Interviewer: The target is a fibronectin type-III domain-containing protein, with this sequence: MCLLRPLLLPPGPPGAPGGVVVRDIGDTSVQLSWSRGFDNHSPIAKYTLQARTLPSGKPVNPANIEGNAETAQVLGLTPWTDYEFRVLASNILGTGEPSGPSSKIQTKEAGQSPGGAVVSGTDTSSP

The starting binder is a nanobody, numbered sequentially along its chain: EVQLVESGGGVVQPGGSLRLSCVASRILISDYTMAWYRQTPGNQRDWLATINSNGETGYADSVKGRFTVSRDNAKNTVYLQMNSLRPEDTALYYCRDAGYDYWGQGTLVTVSS

Here is the predicted structure of the unmutated complex.
């Protein structure tokens, strides 16, 4: 009689997400994309996005995203500000190591629109 | 604990000028990006100006040419010089440390004839 003994690894928090890329850089928002990491035998439940200003800044969590997403829009950023971003995955066992940081980006000044349009917040009351 | 305290607000006639100050305590702002915002009742806070650690500045179109942000790291202070004030500049003005994600309590500016 031949007994098969499967090799079982205990579940744990997910591995780090990879490939964090910043696109569509606005004045208060960016679009992030990343690749999911190893779920470590328990389905990924969410991603936590972190932003911090450069050269110094405390990481802040602008959003948590449901586990099947690999892109998200980050909101609430300060215009004319240098940022980097990273992503963490969580399953029911905990939060894994963060991704590497994205490339540095700078948010735009507010009031810029495509096609030369100007945000009219200051001109609505002009004669 | 970290604090940002704005001052210099008041009542001014249209066309007048004010200088706002934001003094930081328990954190040195020299490496941090600082910003000014304003808020009218019932509205979101509007971004006005940002100054980075190198002293480079950006402005909202609504205030460009009228407002100037500056910093004095030796005094741990950020300033907003406001010129050619209009009634629509009436608001509560806030300082923010974007890197530490802290807000001051605000200083009120009223522009009325």
């Amino acid at each position: 009689m031949c007994l098969l003994r499967p090799l079982l690894l205990p579940p744990g928090p997910p591995g780090a997400p990879g490939g964090v890329v910043v696109r569509d850089i606005g004045d208060t928002s960016v679009q992030l994309s990343w690749s999911r990491g190893f779920d470590n035998h328990s389905p990924i439940a969410k991603y936590t996005l972190q932003a911090r200003t450069l050269p110094s800044g405390k990481p802040v969590n602008p959003a948590n995203i449901e586990g099947n997403a690999e892109t998200a829009q980050v909101l609430g950023l300060t215009p004319w500000t240098d940022y980097e971003f990273r992503v963490l995955a969580s399953n029911i066992l905990g939060t894994g190591e963060p991704s590497g940081p994205s490339s540095k980006i700078q948010t735009k000044e507010a009031g810029q629109s495509p096609g030369g349009a100007v945000v009219s917040g200051t001109d609505t009351s002009s004669p | 604990e970290v604090q940002l305290v704005e001052s210099g607000g008041g009542v001014v006639q249209p066309g007048g000028s004010l200088r706002l100050s934001c003094v930081a305590s328990r954190i040195l702002i020299s490496d941090y990006t600082m910003a000014w915002y304003r808020q009218t009742p019932g509205n979101q806070r509007d971004w006005l100006a940002t100054i980075n650690s190198n002293g480079e500045t950006g402005y909202a179109d609504s205030v460009k040419g009228r407002f100037t942000v500056s910093r004095d790291n030796a005094k741990n202070t950020v300033y907003l010089q406001m010129n050619s004030l209009r009634p629509e500049d009436t608001a509560l003005y806030y300082c923010r440390d974007a890197g530490y994600d802290y807000w001051g309590q605000g200083t009120l500016v009223t522009v009325s004839s």

Where does it sit?

Designer: Mostly on target loops, around T53 to K58, T78 to D82, and E109. All structures and binding effects here come from assessing modelled interfaces, not from measurement. Each mutant is compared with the template, the best design so far.

Interviewer: Take binder mutations T50F and R96Q together. Improvement or regression?

Designer: T50, in CDR2, hydrogen-bonds to the target's P79 backbone and rests on W80; R96, in CDR3, hydrogen-bonds to target T78. The prediction is a large regression, with no reliable pose. Phenylalanine lacks the hydroxyl and may crowd the loop, but either mutation could be responsible.

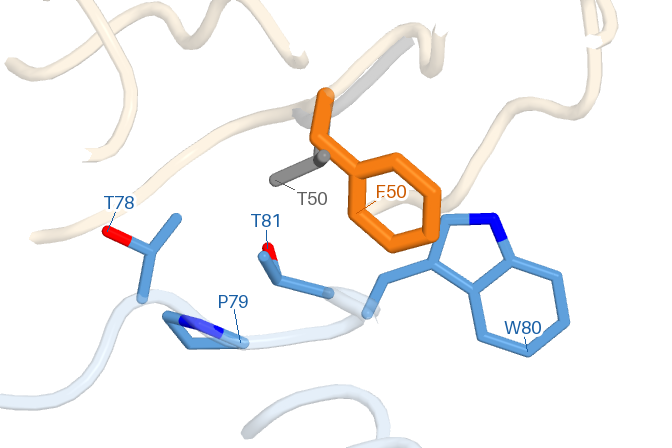
T50F overlaid on the earlier pose near target T78 to T81, with the old side chain gray, the new orange and target residues blue. Here and below, any dashes link polar atoms that lie close in one sampled model; some don't hold up in repeat predictions, and the text doesn't count them.

Interviewer: Is T33P with N52K worth synthesizing for tighter binding?

Designer: T33, in CDR1, lies against target T81, while N52, in CDR2, has no steady partner. Likely yes: predicted binding improves, and this becomes the template. P33 touches both T53 and T81, and K52 forms a salt bridge with D82 and a hydrogen bond to Q106. A snug ring and a complementary charge could both help.

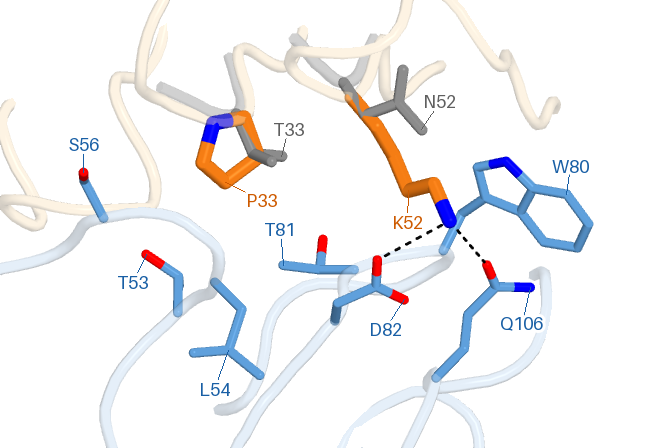
T33P and N52K with target T53, T81, D82 and Q106.

Interviewer: Does T50Y with G99Y improve binding?

Designer: T50 holds the target's P79 and W80, and G99, in CDR3, makes a backbone-to-backbone hydrogen bond with K58. No, predicted binding declines sharply, and no dependable pose emerges. Aromatic rings may not fit where small residues approach the target backbone, though the two effects aren't separable.

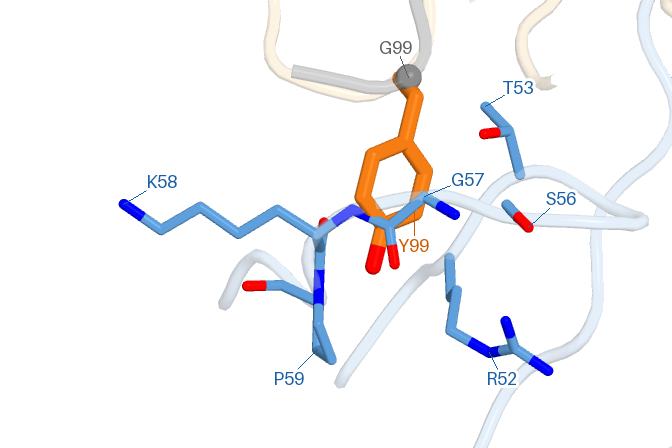
G99Y overlaid on the earlier pose near target T53, G57 and K58.

Interviewer: Is the effect of P33I positive, negative or null?

Designer: P33 nestles against target T53 and T81. The computed effect is strongly negative, without a trustworthy pose. Isoleucine is also nonpolar, so proline's compact shape or backbone restraint probably matters.

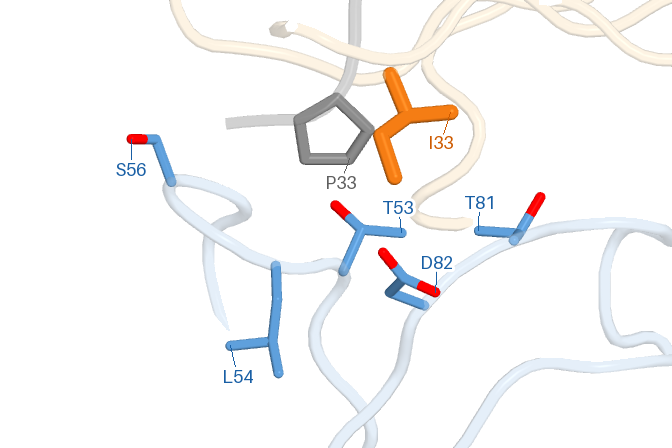
P33I near target T53, T81 and D82.

Interviewer: Does G99L impair binding?

Designer: G99 has that backbone bond to target K58. Yes, severely, in the prediction. The pose shifts: leucine meets target A51, R52, T53, V60 and Y83, while the binder's S53 leaves P55 and its Y100 leaves K58. Making room for a side chain seems to displace the binder.

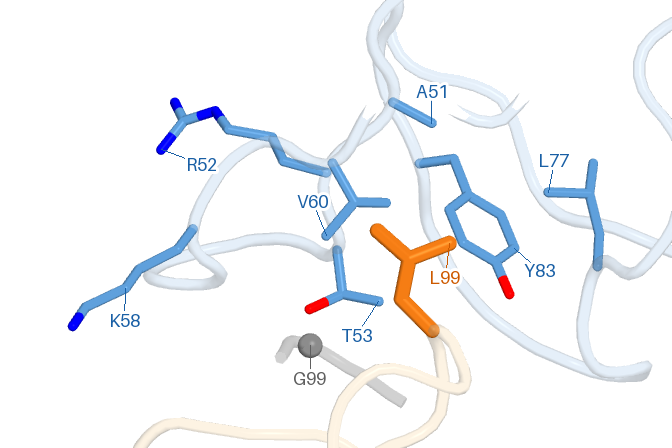
G99L among target A51, T53, V60 and Y83, with the old binder overlaid on the new pose.

Interviewer: How does P33N fare?

Designer: It replaces the ring touching target T53 and T81, and is predicted to fare much worse. Asparagine keeps T81 and bonds to the L54 backbone, but the binder's R96 and G99 lose their bonds to T78 and K58. The new polar contact may come at the cost of CDR3's seating.

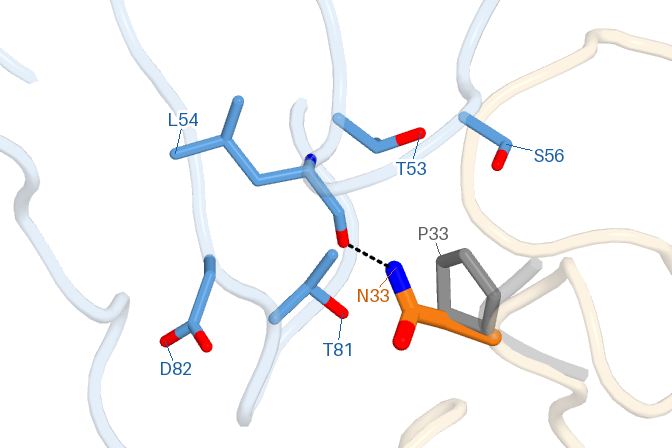
P33N beside target L54 and T81.

Interviewer: And P33Q, improvement or regression?

Designer: Again proline's contacts with T53 and T81 are at stake. A predicted regression, though milder. Glutamine bonds to the target backbone at L54 and D82, and binder Y37 gains a bond to T78. Yet the same R96 and G99 bonds disappear, suggesting that the additions don't repay the disturbance.

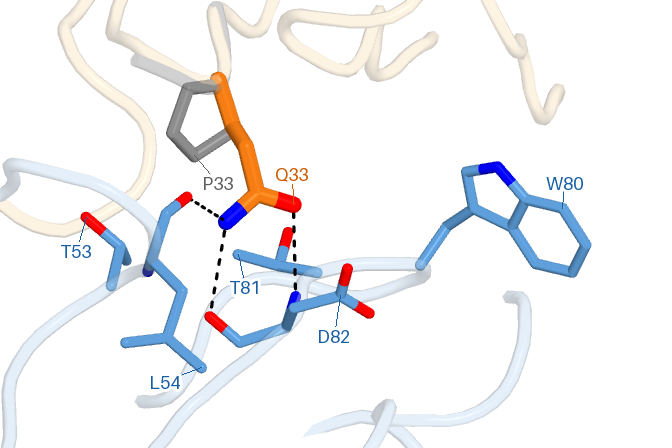
P33Q near target L54, T81 and D82, with the old binder overlaid on the new pose.

Interviewer: Would P33A with E56T be worth making?

Designer: P33 sits on target T53 and T81; E56, in CDR2, only grazes W80 and Q106. No, it is expected to bind far worse. Alanine hardly reaches T81, and threonine just brushes W80. Smallness alone seems insufficient at 33, although E56T may contribute.

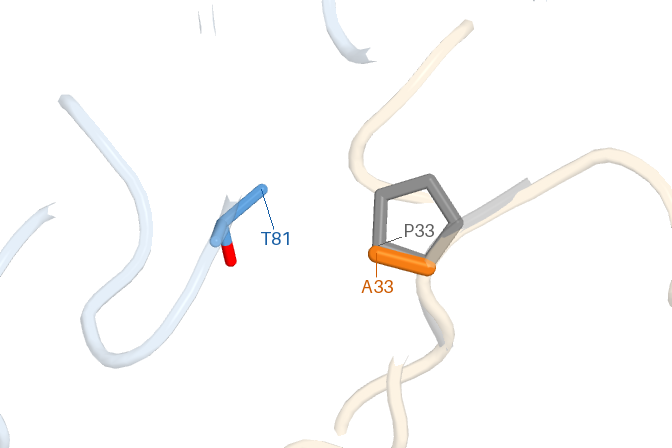
P33A beside target T81, with the old binder overlaid on the new pose.

Interviewer: Does Y59R with R96N bind better?

Designer: Y59, in CDR2, bonds through its backbone to target E109, and R96 bonds to T78. No, predicted binding is on a par, so the template stays. R59 keeps the backbone bond, which needs no particular side chain, while N96 scarcely meets T78. R96's bond looks dispensable, unless R59 compensates.

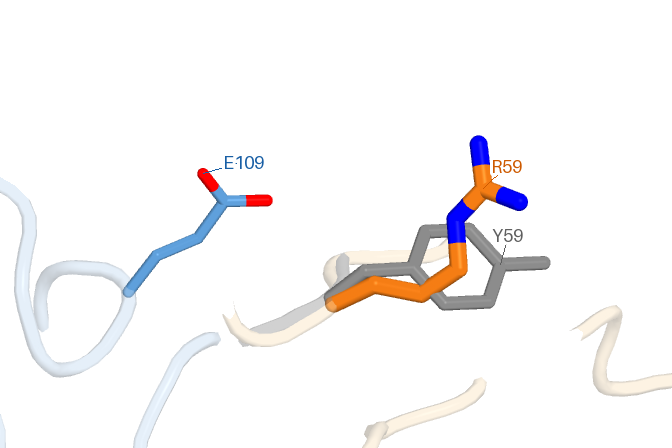
Y59R beside target E109.

Interviewer: What effect does T57S have on affinity?

Designer: T57, in CDR2, makes a backbone hydrogen bond to target W80. The predicted effect is positive, and this becomes the template. Serine keeps the same bond, so the contacts don't explain the gain; shedding a methyl group may ease the fit.

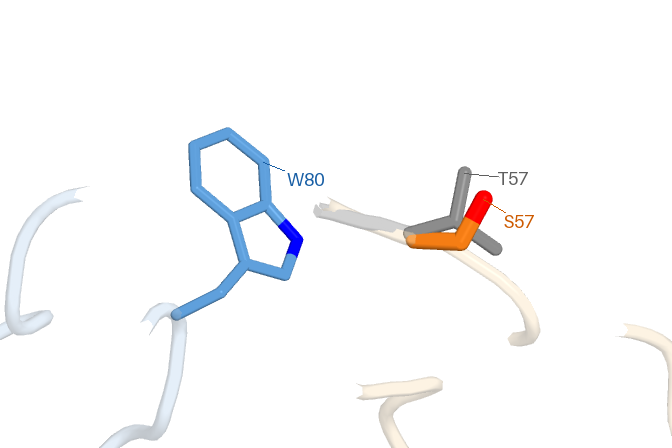
T57S beside target W80, with the old binder overlaid on the new pose.

Interviewer: Does D31Y with S57R impair binding?

Designer: D31, in CDR1, touches target P55 and pairs backbones with S56; S57 bonds to W80. Yes, modelled binding is badly impaired. Both hydrogen bonds go, and both new residues merely skim the target. Bulk at either position could hold the backbones apart.

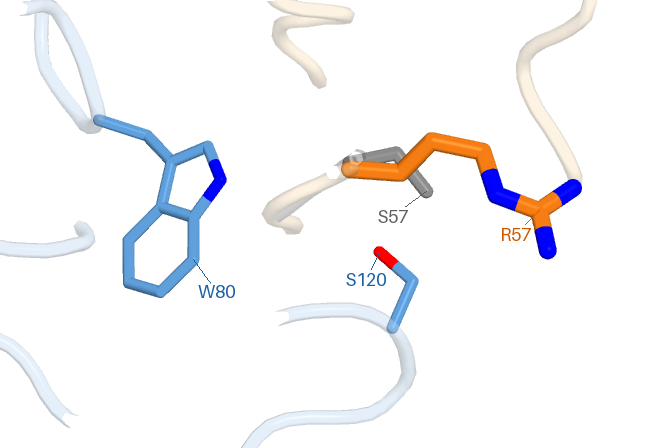
S57R near target W80 and S120, with the old binder overlaid on the new pose.

Interviewer: How does S53A fare?

Designer: The binder's S53, in CDR2, rests on target P55. The mutant fares about equally in the prediction and isn't kept. Alanine makes the same contact, so the hydroxyl appears unnecessary against that nonpolar ring.

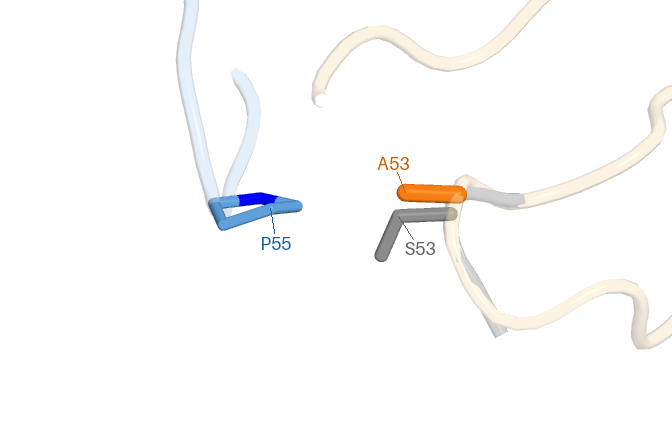
S53A against target P55.

Interviewer: Is G99V an improvement or a regression?

Designer: The glycine pairs backbones with target K58. A large predicted regression. Valine contacts T53 and G57 instead, while binder D31 and S53 lose their hold on the P55 and S56 loop. As with leucine and tyrosine, there seems to be too little room.

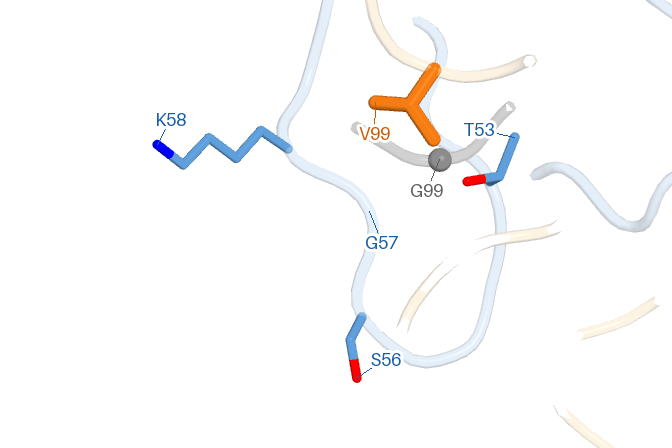
G99V among target T53, S56, G57 and K58.

Interviewer: Is D31S with A98L worth synthesizing?

Designer: D31 engages target P55 and S56, and A98, in CDR3, touches T78. No, it is predicted to bind worse. Leucine keeps T78 and adds a backbone bond to T53, but S31 makes only glancing contact, binder P33 leaves T81, and S53 leaves P55. Either mutation might unseat those neighbours.

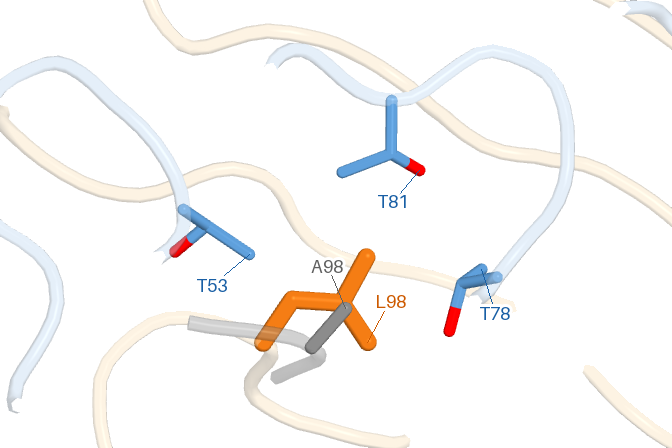
A98L near target T53, T78 and T81.

Interviewer: Does S57N improve binding?

Designer: S57 has its backbone bond to target W80. No, computed binding declines. Asparagine keeps the bond, but binder D31 loses contact with P55. Together with threonine and arginine, this hints that anything larger than serine fits less well.

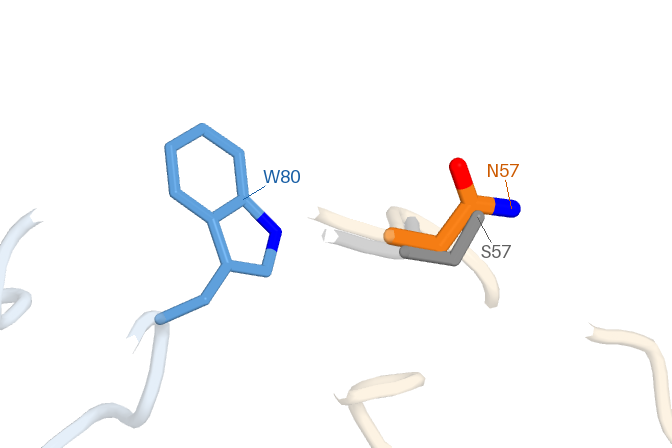
S57N beside target W80.

Interviewer: Is Y32H with S53A positive, negative or null?

Designer: Y32, in CDR1, lies on target S56 and G57, and S53 on P55. The predicted effect is positive, and both are kept. A53 still touches P55, though D31 no longer does. H32 barely reaches S56, while binder Y100 now bonds to S56 and covers S56 and G57. Since S53A alone is neutral, Y32H probably drives the gain, perhaps by making space for Y100.

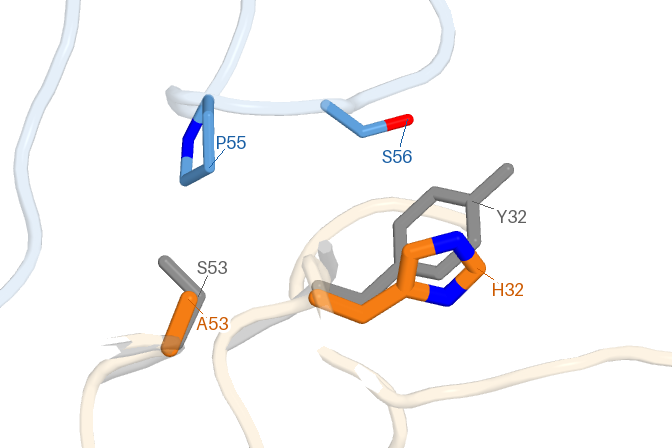
Y32H and S53A near target P55 and S56, with the old binder overlaid on the new pose.

Interviewer: Which design is best overall?

Designer: That one, carrying Y32H, T33P, N52K, S53A and T57S. It has a confidently modelled interface and is predicted to bind far better than the start: EVQLVESGGGVVQPGGSLRLSCVASRILISDHPMAWYRQTPGNQRDWLATIKANGESGYADSVKGRFTVSRDNAKNTVYLQMNSLRPEDTALYYCRDAGYDYWGQGTLVTVSS

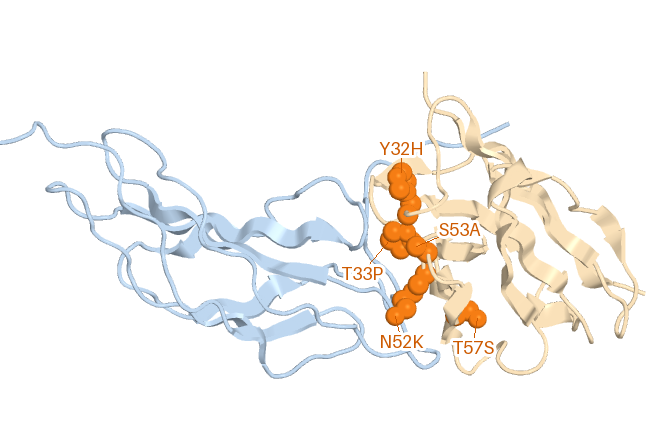
The final complex, target pale blue and binder pale orange, with side chains that differ from the start as orange spheres.

Interviewer: So what does this target want from a binder?

Designer: The predictions favor a close fit with intact backbone hydrogen bonds: binder D31 to target S56, S57 to W80, Y59 to E109, and G99 to K58. Around these, W47 and T50 hold the P79 and W80 loop, K52 and K64 pair with acidic D82 and E109, and Y100 covers S56 to K58. W47, K64 and Y100 aren't varied, so their importance is inferred from contacts.

The preferred side chains are proline at 33, serine at 57, glycine at 99, serine or alanine at 53, and probably histidine at 32. Positions 59 and 96 appear more tolerant. The predictions argue against replacing P33, enlarging 57 or 99 and, less certainly, putting aromatics at 50 or altering 31. New contacts tend not to pay when they dislodge the existing fit.